The target is a bacterial DUF4258 domain-containing protein: MREVPNQIISLVKDHQVLFSAKARHQLDTGIFDSDDLIHSVLYGQVVKKERDEERAFHYKYTIIGPARSGITIYSCGKIVNLLEKAYFIITFHETR

The starting binder is this nanobody, numbered sequentially rather than by an antibody scheme: EVQLVESGGGLVQAGGSLRLSCVASGIDISTQQVAWYRQPPGNERDWVATIWETVPFYADSVKGRFTVSRDNAKNTLYLQMNSLEPEDTATYYCWDSKGKIWGQGTLVTVSS

Structure prediction before any mutation:
């Protein structure tokens, strides 16, 4: 386990966060909101870092961290650079 | 029957320490997230700490002062509380993610 990279922390603190269509749907229908996901990244730990097969020299991060309620969330995300840099959350779910 | 039983609460002066225990029966807590919450008098229940596998997480208000751990052989969750402050006064509950159940709680009173 290791700390979340400072670049990701900065993006998330600045609310430069994007969500996949699946993640956005889960936020709209589930028990966690976007602030819970942000909290889970800010106070989480990286449990897996893997190469992004779609983009050379980029990584996907699997993070386990607490929602504001203390329930832990598993999320997968990556840094993207569209109009500006953002942290893109691909998928998430409550941990076991 | 699944049961969580908290113990170790009591009266302590500010700056002191206490160790809380939560003994689980009827469920194996070693493979899922388990957590401590607290309910101050007249207030809502607040999250304190969670342990997922071997990784602890803490609320900002207790980080650096409290340590969550578990002993899988004893099926027991612990909360070591150091540098206690009057604001830590509350009934402390353990919670198990698999059973979605709470213990009965143990009262901690921190006097100034």
């Amino acid at each position: 386990m290791r700390e979340v990279p400072n670049q990701i922390i900065s993006l998330v603190k600045d609310h430069q966060v994007l969500f996949s269509a699946k993640a956005r749907h889960q936020l709209d229908t589930g028990i966690f909101d976007s602030d819970d996901l942000i909290h889970s990244v800010l106070y989480g730990q990286v449990v897996k870092k893997e190469r992004d097969e779609e983009r050379a020299f980029h990584y996907k991060y699997t993070i386990i961290g607490p929602a504001r309620s203390g329930i832990t969330i598993y999320s997968c995300g990556k840094i993207v650079n569209l109009l500006e840099k953002a942290y893109f959350i691909i998928t998430f779910h409550e941990t076991r | 029957e699944v049961q969580l039983v908290e113990s170790g609460g009591g009266l302590v002066q500010a700056g002191g320490s206490l160790r809380l225990s939560c003994v689980a029966s009827g469920i194996d807590i070693s493979t899922q997230q388990v957590a401590w919450y607290r309910q101050p008098p007249g207030n809502e229940r607040d999250w304190v700490a969670t342990i997922w596998e071997t990784v602890p997480f803490y609320a900002d208000s207790v980080k650096g002062r409290f340590t969550v751990s578990r002993d899988n052989a004893k099926n027991t969750l612990y909360l070591q509380m150091n540098s206690l402050e009057p604001e830590d006064t509350a009934t402390y509950y353990c919670w198990d993610s698999k059973g979605k159940i709470w213990g009965q709680g143990t009262l901690v009173t921190v006097s100034s």

All structures and effects on binding here are computed, not measured, so they may be mistaken.

The first trial is Q33K, in CDR1. The binder's Gln33 rests against target Thr72, hydrogen bonds to the side chains and backbones of Thr72 and Thr95, and pairs its own backbone with that of Arg96. The mutation is predicted to be strongly deleterious. No reliable bound arrangement emerges, but lysine probably cannot replace an amide that both donates and accepts hydrogen bonds.

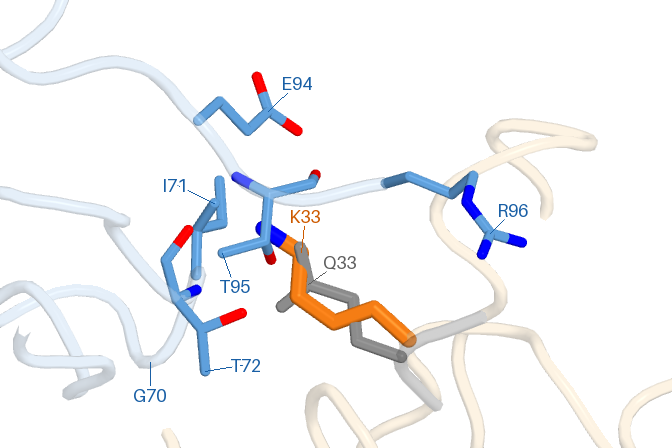
Q33K overlaid on the earlier pose near Thr72, Thr95 and Arg96, with the old side chain gray, the new one orange and target residues blue. Only one of the repeated predictions is pictured each time, with dashes for its possible hydrogen bonds; the text counts only contacts that most of the models share.

Trial 2, Q33D, puts an acid in place of the same glutamine beside target Thr72 and Thr95. It scores far below the starting design, and its placement is uncertain. Aspartate may be too short to span the threonines, and it brings an uncompensated negative charge toward target Glu94.

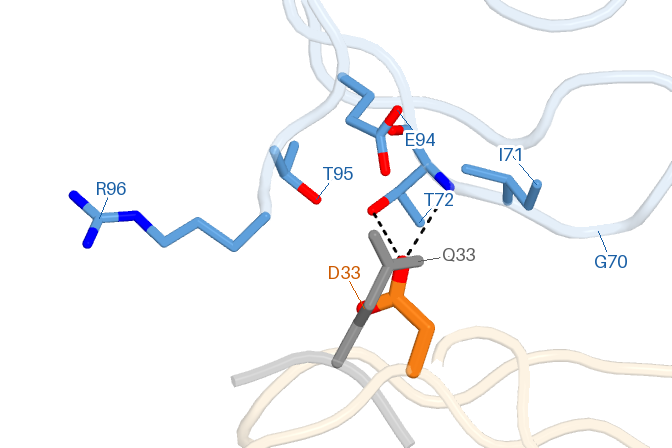
Q33D with target Thr72, Glu94, Thr95 and Arg96.

Next comes F57K, in CDR2, where Phe57 lies across target Gly44, Ile64, Gly65, Pro66 and Thr72. This is predicted to destabilize the complex severely. There is no dependable model to inspect, though a flexible, charged chain seems a poor substitute for a flat ring on this largely nonpolar patch.

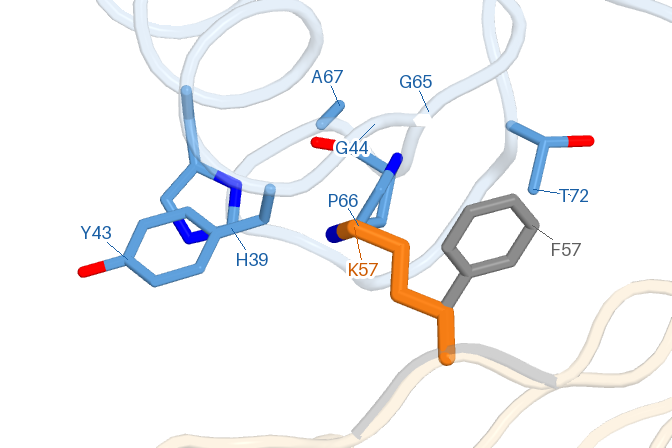
F57K overlaid on the earlier pose, by target Gly44, Gly65, Pro66 and Thr72.

Trial 4 combines Q33H with K100Y, changing both the glutamine that bonds to the target threonines and a CDR3 lysine that forms a salt bridge with target Glu94. The pair scores far below the starting design and cannot be placed with confidence. Histidine alters the hydrogen bond geometry and tyrosine removes a positive charge, so either or both could be responsible.

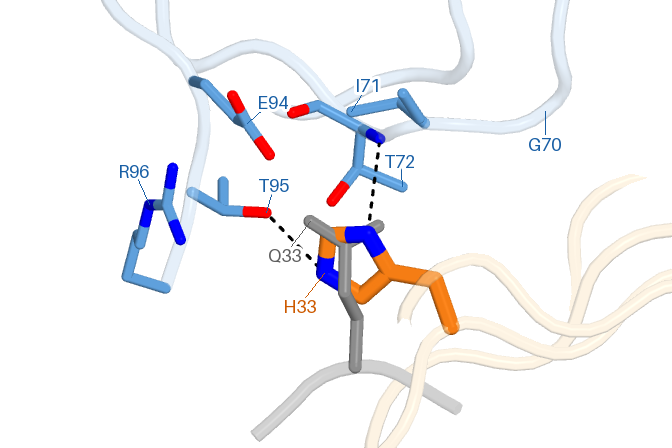
Q33H beside target Thr72, Glu94 and Thr95.

Trial 5 is T31H, at a CDR1 threonine that only grazes target Arg96. The mutation is predicted to be beneficial, and this variant replaces the starting design as the incumbent. His31 makes equally marginal contact with Arg96, so the contacts do not explain the gain.

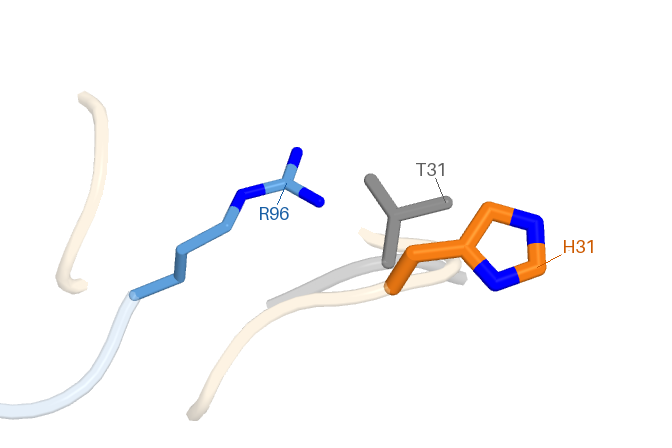
T31H next to target Arg96.

With His31 in place, trial 6 repeats Q33D. Here Gln33 has its original hydrogen bonds and also leans on target Ile71. The result scores far below the incumbent, with no trustworthy binding geometry. His31 apparently does not make up for exchanging the amide for a shorter acid.

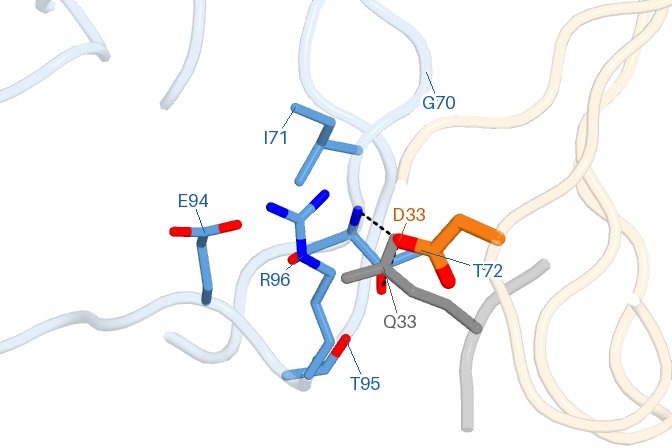
Q33D in the His31 background, with target Ile71, Thr72 and Thr95.

Trial 7 makes V55T in CDR2, where the valine touches target Met1 and Gln45. It is predicted to be deleterious. Thr55 keeps the contact with Met1 but loses Gln45. Threonine has nearly the shape of valine, with a hydroxyl replacing a methyl, which suggests that this spot prefers a nonpolar group.

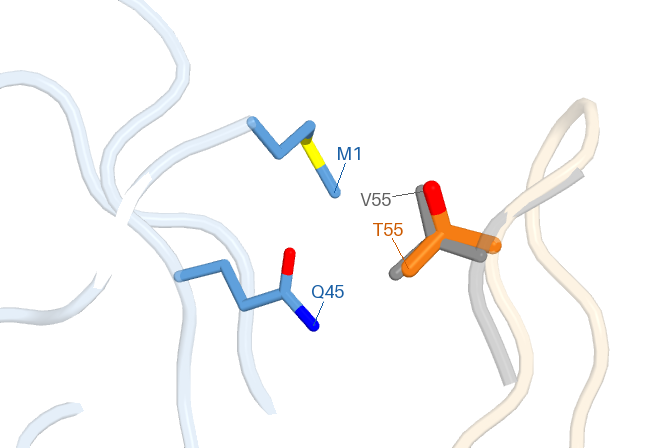
V55T with target Met1 and Gln45.

In trial 8, F57Y adds a hydroxyl to the ring covering target Gly44, Thr72 and the stretch from Ile64 to Pro66. The variant scores far below the incumbent. Its bound structure is unresolved, but the ring tip may have no room for a hydroxyl, or may bury it without a partner. Even a conservative substitution can be costly in a closely fitted site.

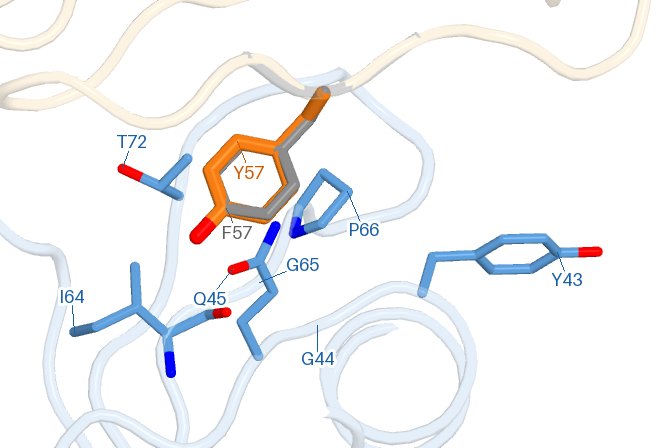
F57Y overlaid on the earlier pose, among target Gly44, Ile64, Gly65, Pro66 and Thr72.

Trial 9, V55L, lengthens the side chain that meets target Met1 and Gln45. This is predicted to stabilize the complex, so Leu55 joins His31 in the incumbent. The leucine itself only brushes target Gln45, Val47 and Ile64. However, the backbone of binder Pro56 now hydrogen bonds to Gln45, and binder Phe57 also settles against that residue. The benefit may therefore come from how the neighboring segment sits.

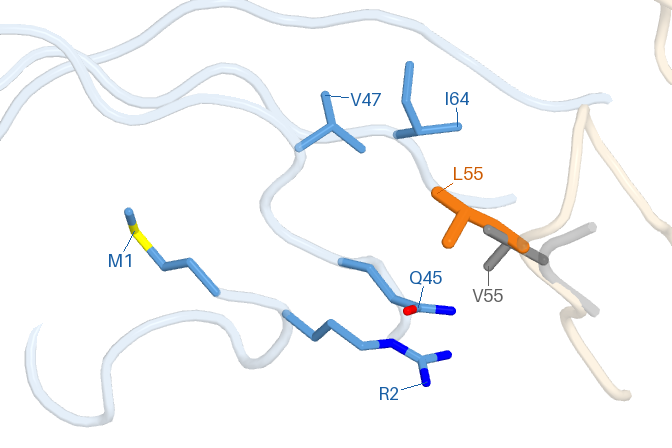
V55L near target Met1, Gln45, Val47 and Ile64.

Trial 10 applies Q33D to this new incumbent, where Gln33 still engages target Ile71, Thr72, Thr95 and Arg96. Once more it is predicted to be strongly deleterious, and no convincing complex is found. The change in CDR2 presumably leaves aspartate's problems of reach and charge untouched.

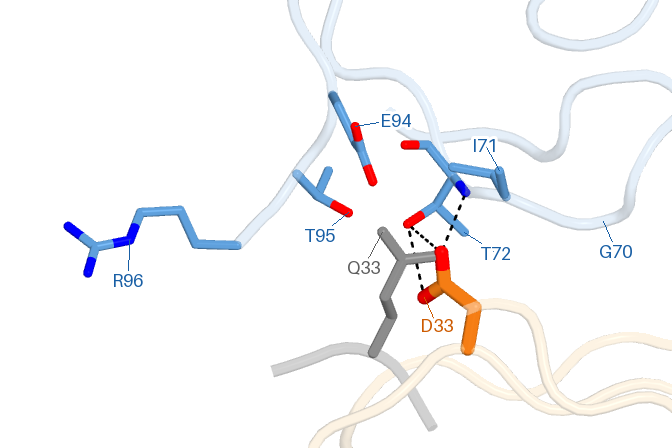
Q33D in the Leu55 background, with target Thr72, Glu94 and Thr95.

Trial 11 is K100L, at the lysine paired with target Glu94. It scores far below the incumbent. Leu100 finds no lasting contact with the target, and the backbone hydrogen bond between binder Gln33 and target Arg96 disappears too. A positive charge near Glu94 seems to matter, perhaps partly by holding the target's C-terminal segment against the binder.

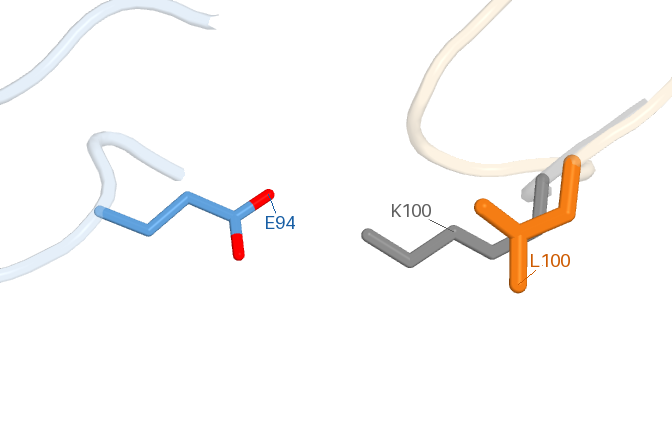
K100L opposite target Glu94.

In trial 12, W52T replaces a CDR2 tryptophan that lies against target Ile64 and Thr95. The mutation is predicted to be about neutral, and the incumbent keeps Trp52. Thr52 touches target Thr72 instead, while binder Gln33 loses a hydrogen bond to Thr95 and binder Pro56 and Phe57 let go of Gln45. The new contact may offer some compensation, but it is not clear why these losses cost so little.

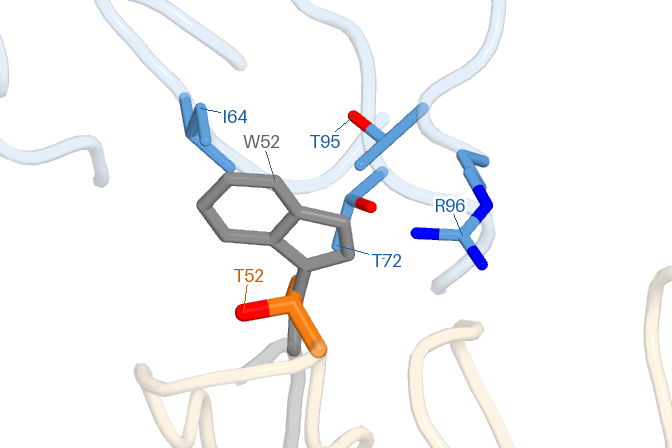
W52T with target Ile64, Thr72, Thr95 and Arg96.

Trial 13 pairs Q33D with S97K. Gln33 spans target Thr72 and Thr95, whereas Ser97, in CDR3, has only a glancing contact with target Arg96. The double mutant scores above the incumbent, and both mutations are carried forward.

Asp33 stays against Thr72 and hydrogen bonds to its side chain and backbone, but gives up Ile71, Thr95 and Arg96. Lys97 takes over the hydrogen bonding to Thr95 and lies along Glu94, forming a salt bridge with it. Elsewhere, binder Leu55 closes onto target Ile64. A plausible reading is that the pair divides the glutamine's former job, with lysine also offsetting the added negative charge. Q33D alone scores far below the same parent, so it depends on S97K. Since S97K is not tested alone, whether aspartate adds anything remains open.

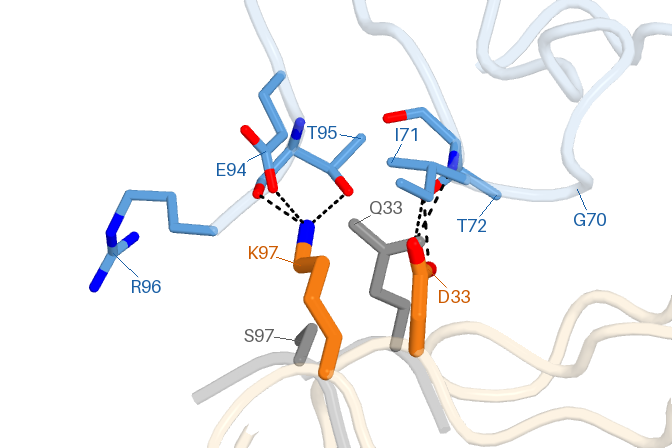
Q33D and S97K with target Thr72, Glu94, Thr95 and Arg96.

Trial 14, T50S, removes a methyl from the CDR2 threonine that hydrogen bonds to the backbone of target Gly70. This is predicted to destabilize the complex greatly. Ser50 still has a hydroxyl, yet hardly reaches Gly70. Binder Asp33 also loses its packing against target Thr72 and its bond to that backbone, and binder Gln32 comes off target Arg96. Threonine's branch probably orients the hydroxyl and helps keep the neighboring contacts aligned.

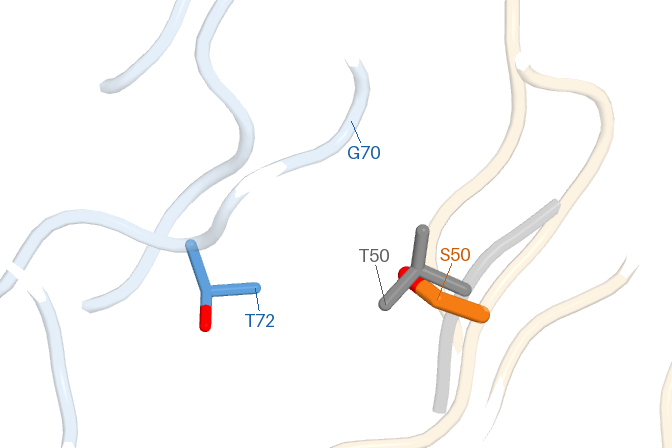
T50S beside target Gly70 and Thr72.

Trial 15 brings D33G and L55Y together, replacing the aspartate bonded to target Thr72 and the leucine resting on target Met1 and Ile64. The combination is predicted to be strongly deleterious. Gly33 leaves Thr72 and just skims Arg96, while Tyr55 shifts to Gln45 and Val47. Binder Lys97 gains contact with Arg96 but loses a hydrogen bond to Thr95, and binder Gln32 and Trp95 part from target Arg96 and Ile71, respectively. Either the missing polar side chain or the bulkier ring could be at fault, and this trial cannot separate them.

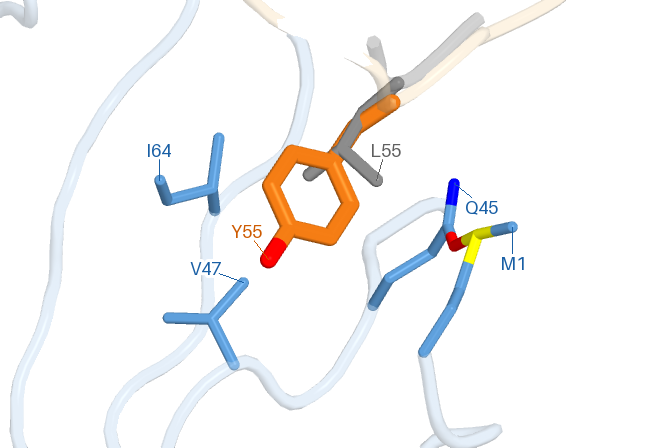
L55Y from the double mutant, with target Met1, Gln45, Val47 and Ile64.

In trial 16, L55V shortens the residue on target Met1 and Ile64, and W95V replaces the CDR3 tryptophan that covers target Ile71. The variant scores far below the incumbent and has no well-defined binding mode. Valine at 55 undoes an earlier gain, and valine at 95 would offer Ile71 much less nonpolar surface, so both may contribute.

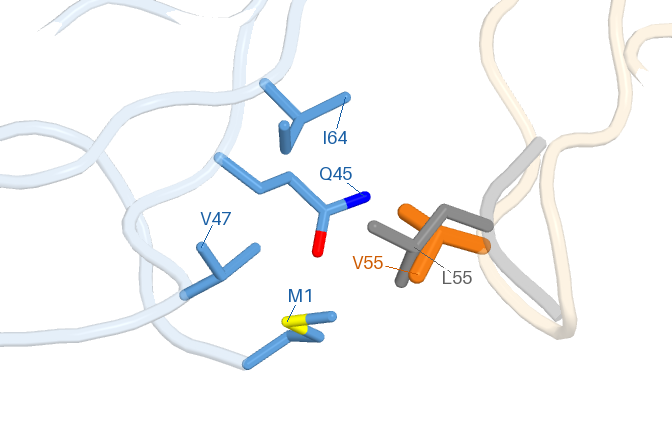
L55V near target Met1, Gln45, Val47 and Ile64.

Trial 17 returns to W52T. In the current incumbent, Trp52 hydrogen bonds to the backbone of target Arg96 as well as touching Ile64 and Thr95. This time the mutation is predicted to be strongly deleterious, and the binder cannot be positioned reliably. With residue 33 no longer holding Arg96, the tryptophan may have become more important for securing the target's end. A neutral result in one background need not transfer to another.

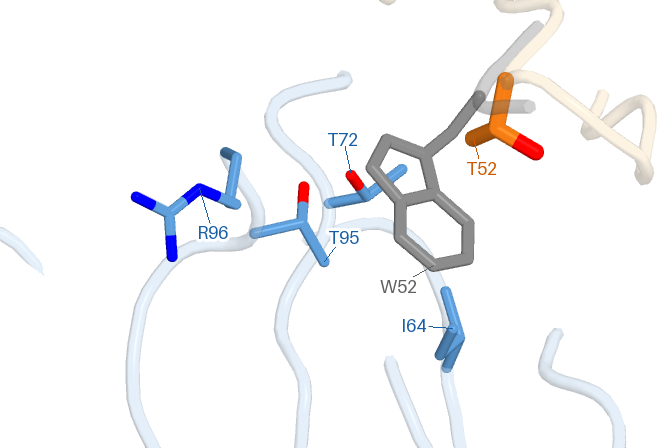
W52T in the Asp33 and Lys97 background, with target Ile64, Thr95 and Arg96.

Trial 18 is K97R, at the lysine that runs along target Glu94, pairs with its charge and hydrogen bonds to Thr95. Arginine scores far below lysine here. It keeps the salt bridge and the bonds to Thr95, and even reaches the backbone of target Arg96. However, the packing against Glu94 goes, as does the contact of binder Gln32 with Arg96. The broader guanidinium group may fit less snugly, although the contacts only partly explain so large a drop.

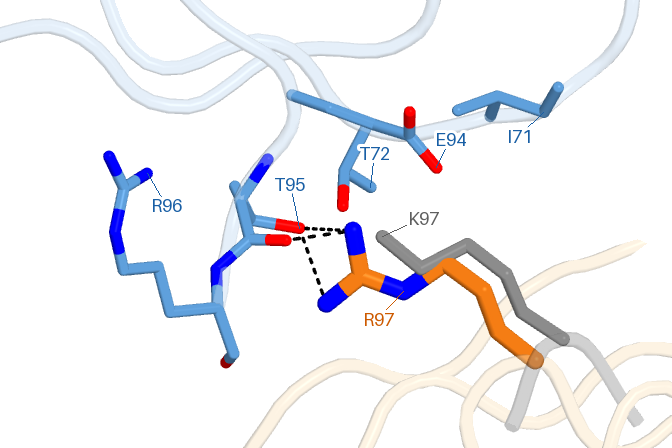
K97R with target Glu94, Thr95 and Arg96.

Trial 19 makes L55Y alone, at the leucine touching target Met1 and Ile64. It is predicted to destabilize the complex substantially. Tyr55 again trades those partners for Gln45 and Val47, suggesting that the large, polar-tipped ring cannot occupy leucine's place. This mutation is thus enough for a large loss like that in trial 15, which leaves the effect of D33G unknown.

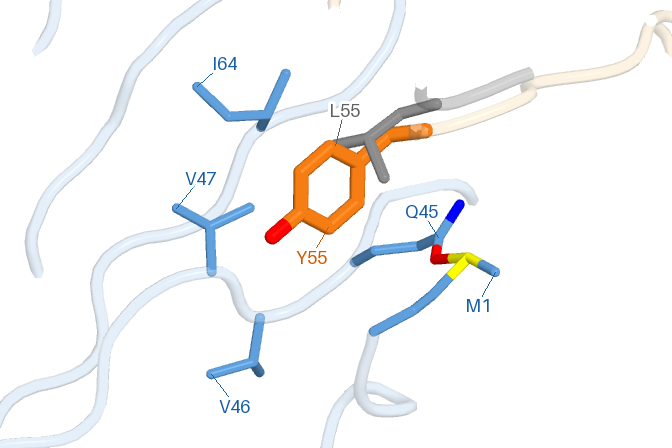
L55Y alone, with target Met1, Gln45, Val47 and Ile64.

The best design overall comes from trial 13 and carries T31H, Q33D, V55L and S97K. It scores far above the starting nanobody, and its interface is predicted with confidence.

Its sequence is: EVQLVESGGGLVQAGGSLRLSCVASGIDISHQDVAWYRQPPGNERDWVATIWETLPFYADSVKGRFTVSRDNAKNTLYLQMNSLEPEDTATYYCWDKKGKIWGQGTLVTVSS

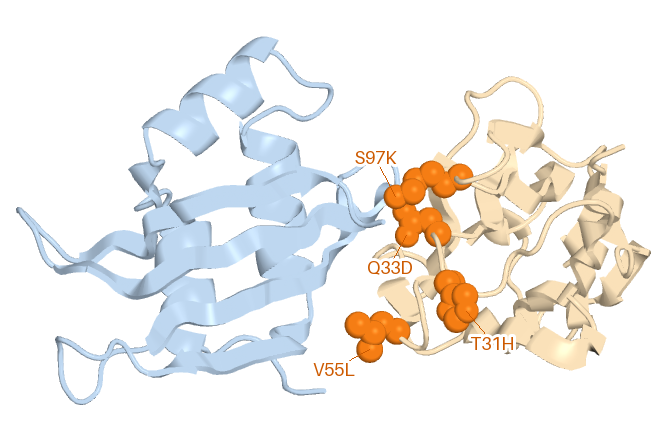
The whole final complex, with the target pale blue, the binder pale orange and the side chains that differ from the start as orange spheres.

For this target, the predictions favor a closely fitted nonpolar surface in CDR2. Binder position 57 suits phenylalanine, lying over target Gly44, Gln45, Ile64 to Pro66 and Thr72. Position 55 does best with a medium aliphatic side chain, leucine, against target Met1 and Ile64. Trp52 links target Ile64 to the C-terminal residues and matters greatly once Asp33 and Lys97 are present.

Beside that surface, they favor well-placed polar groups: Thr50 bonding to the backbone of target Gly70, a hydrogen bonding side chain at 33 for target Thr72, and a lysine for target Glu94. Position 33 can be glutamine, or aspartate if Lys97 accompanies it. The salt bridge comes from Lys100 at the start and from Lys97 in the final design. His31 is also favored, for no evident structural reason.

Other modelled contacts are never tested individually. Binder Trp95 covers target Ile71, and in the framework Tyr37 bonds to the backbone of target Ser69, Trp47 lies on target Pro66, Ser69 and Gly70, and Asp60 engages target Tyr43.

The predictions argue against lysine or tyrosine at 57, threonine or tyrosine at 55, lysine or an unaccompanied aspartate at 33, and leaving target Glu94 without a positive partner. They also disfavor serine at 50 and arginine at 97, where keeping the same kind of chemistry does not appear to make up for a change in shape.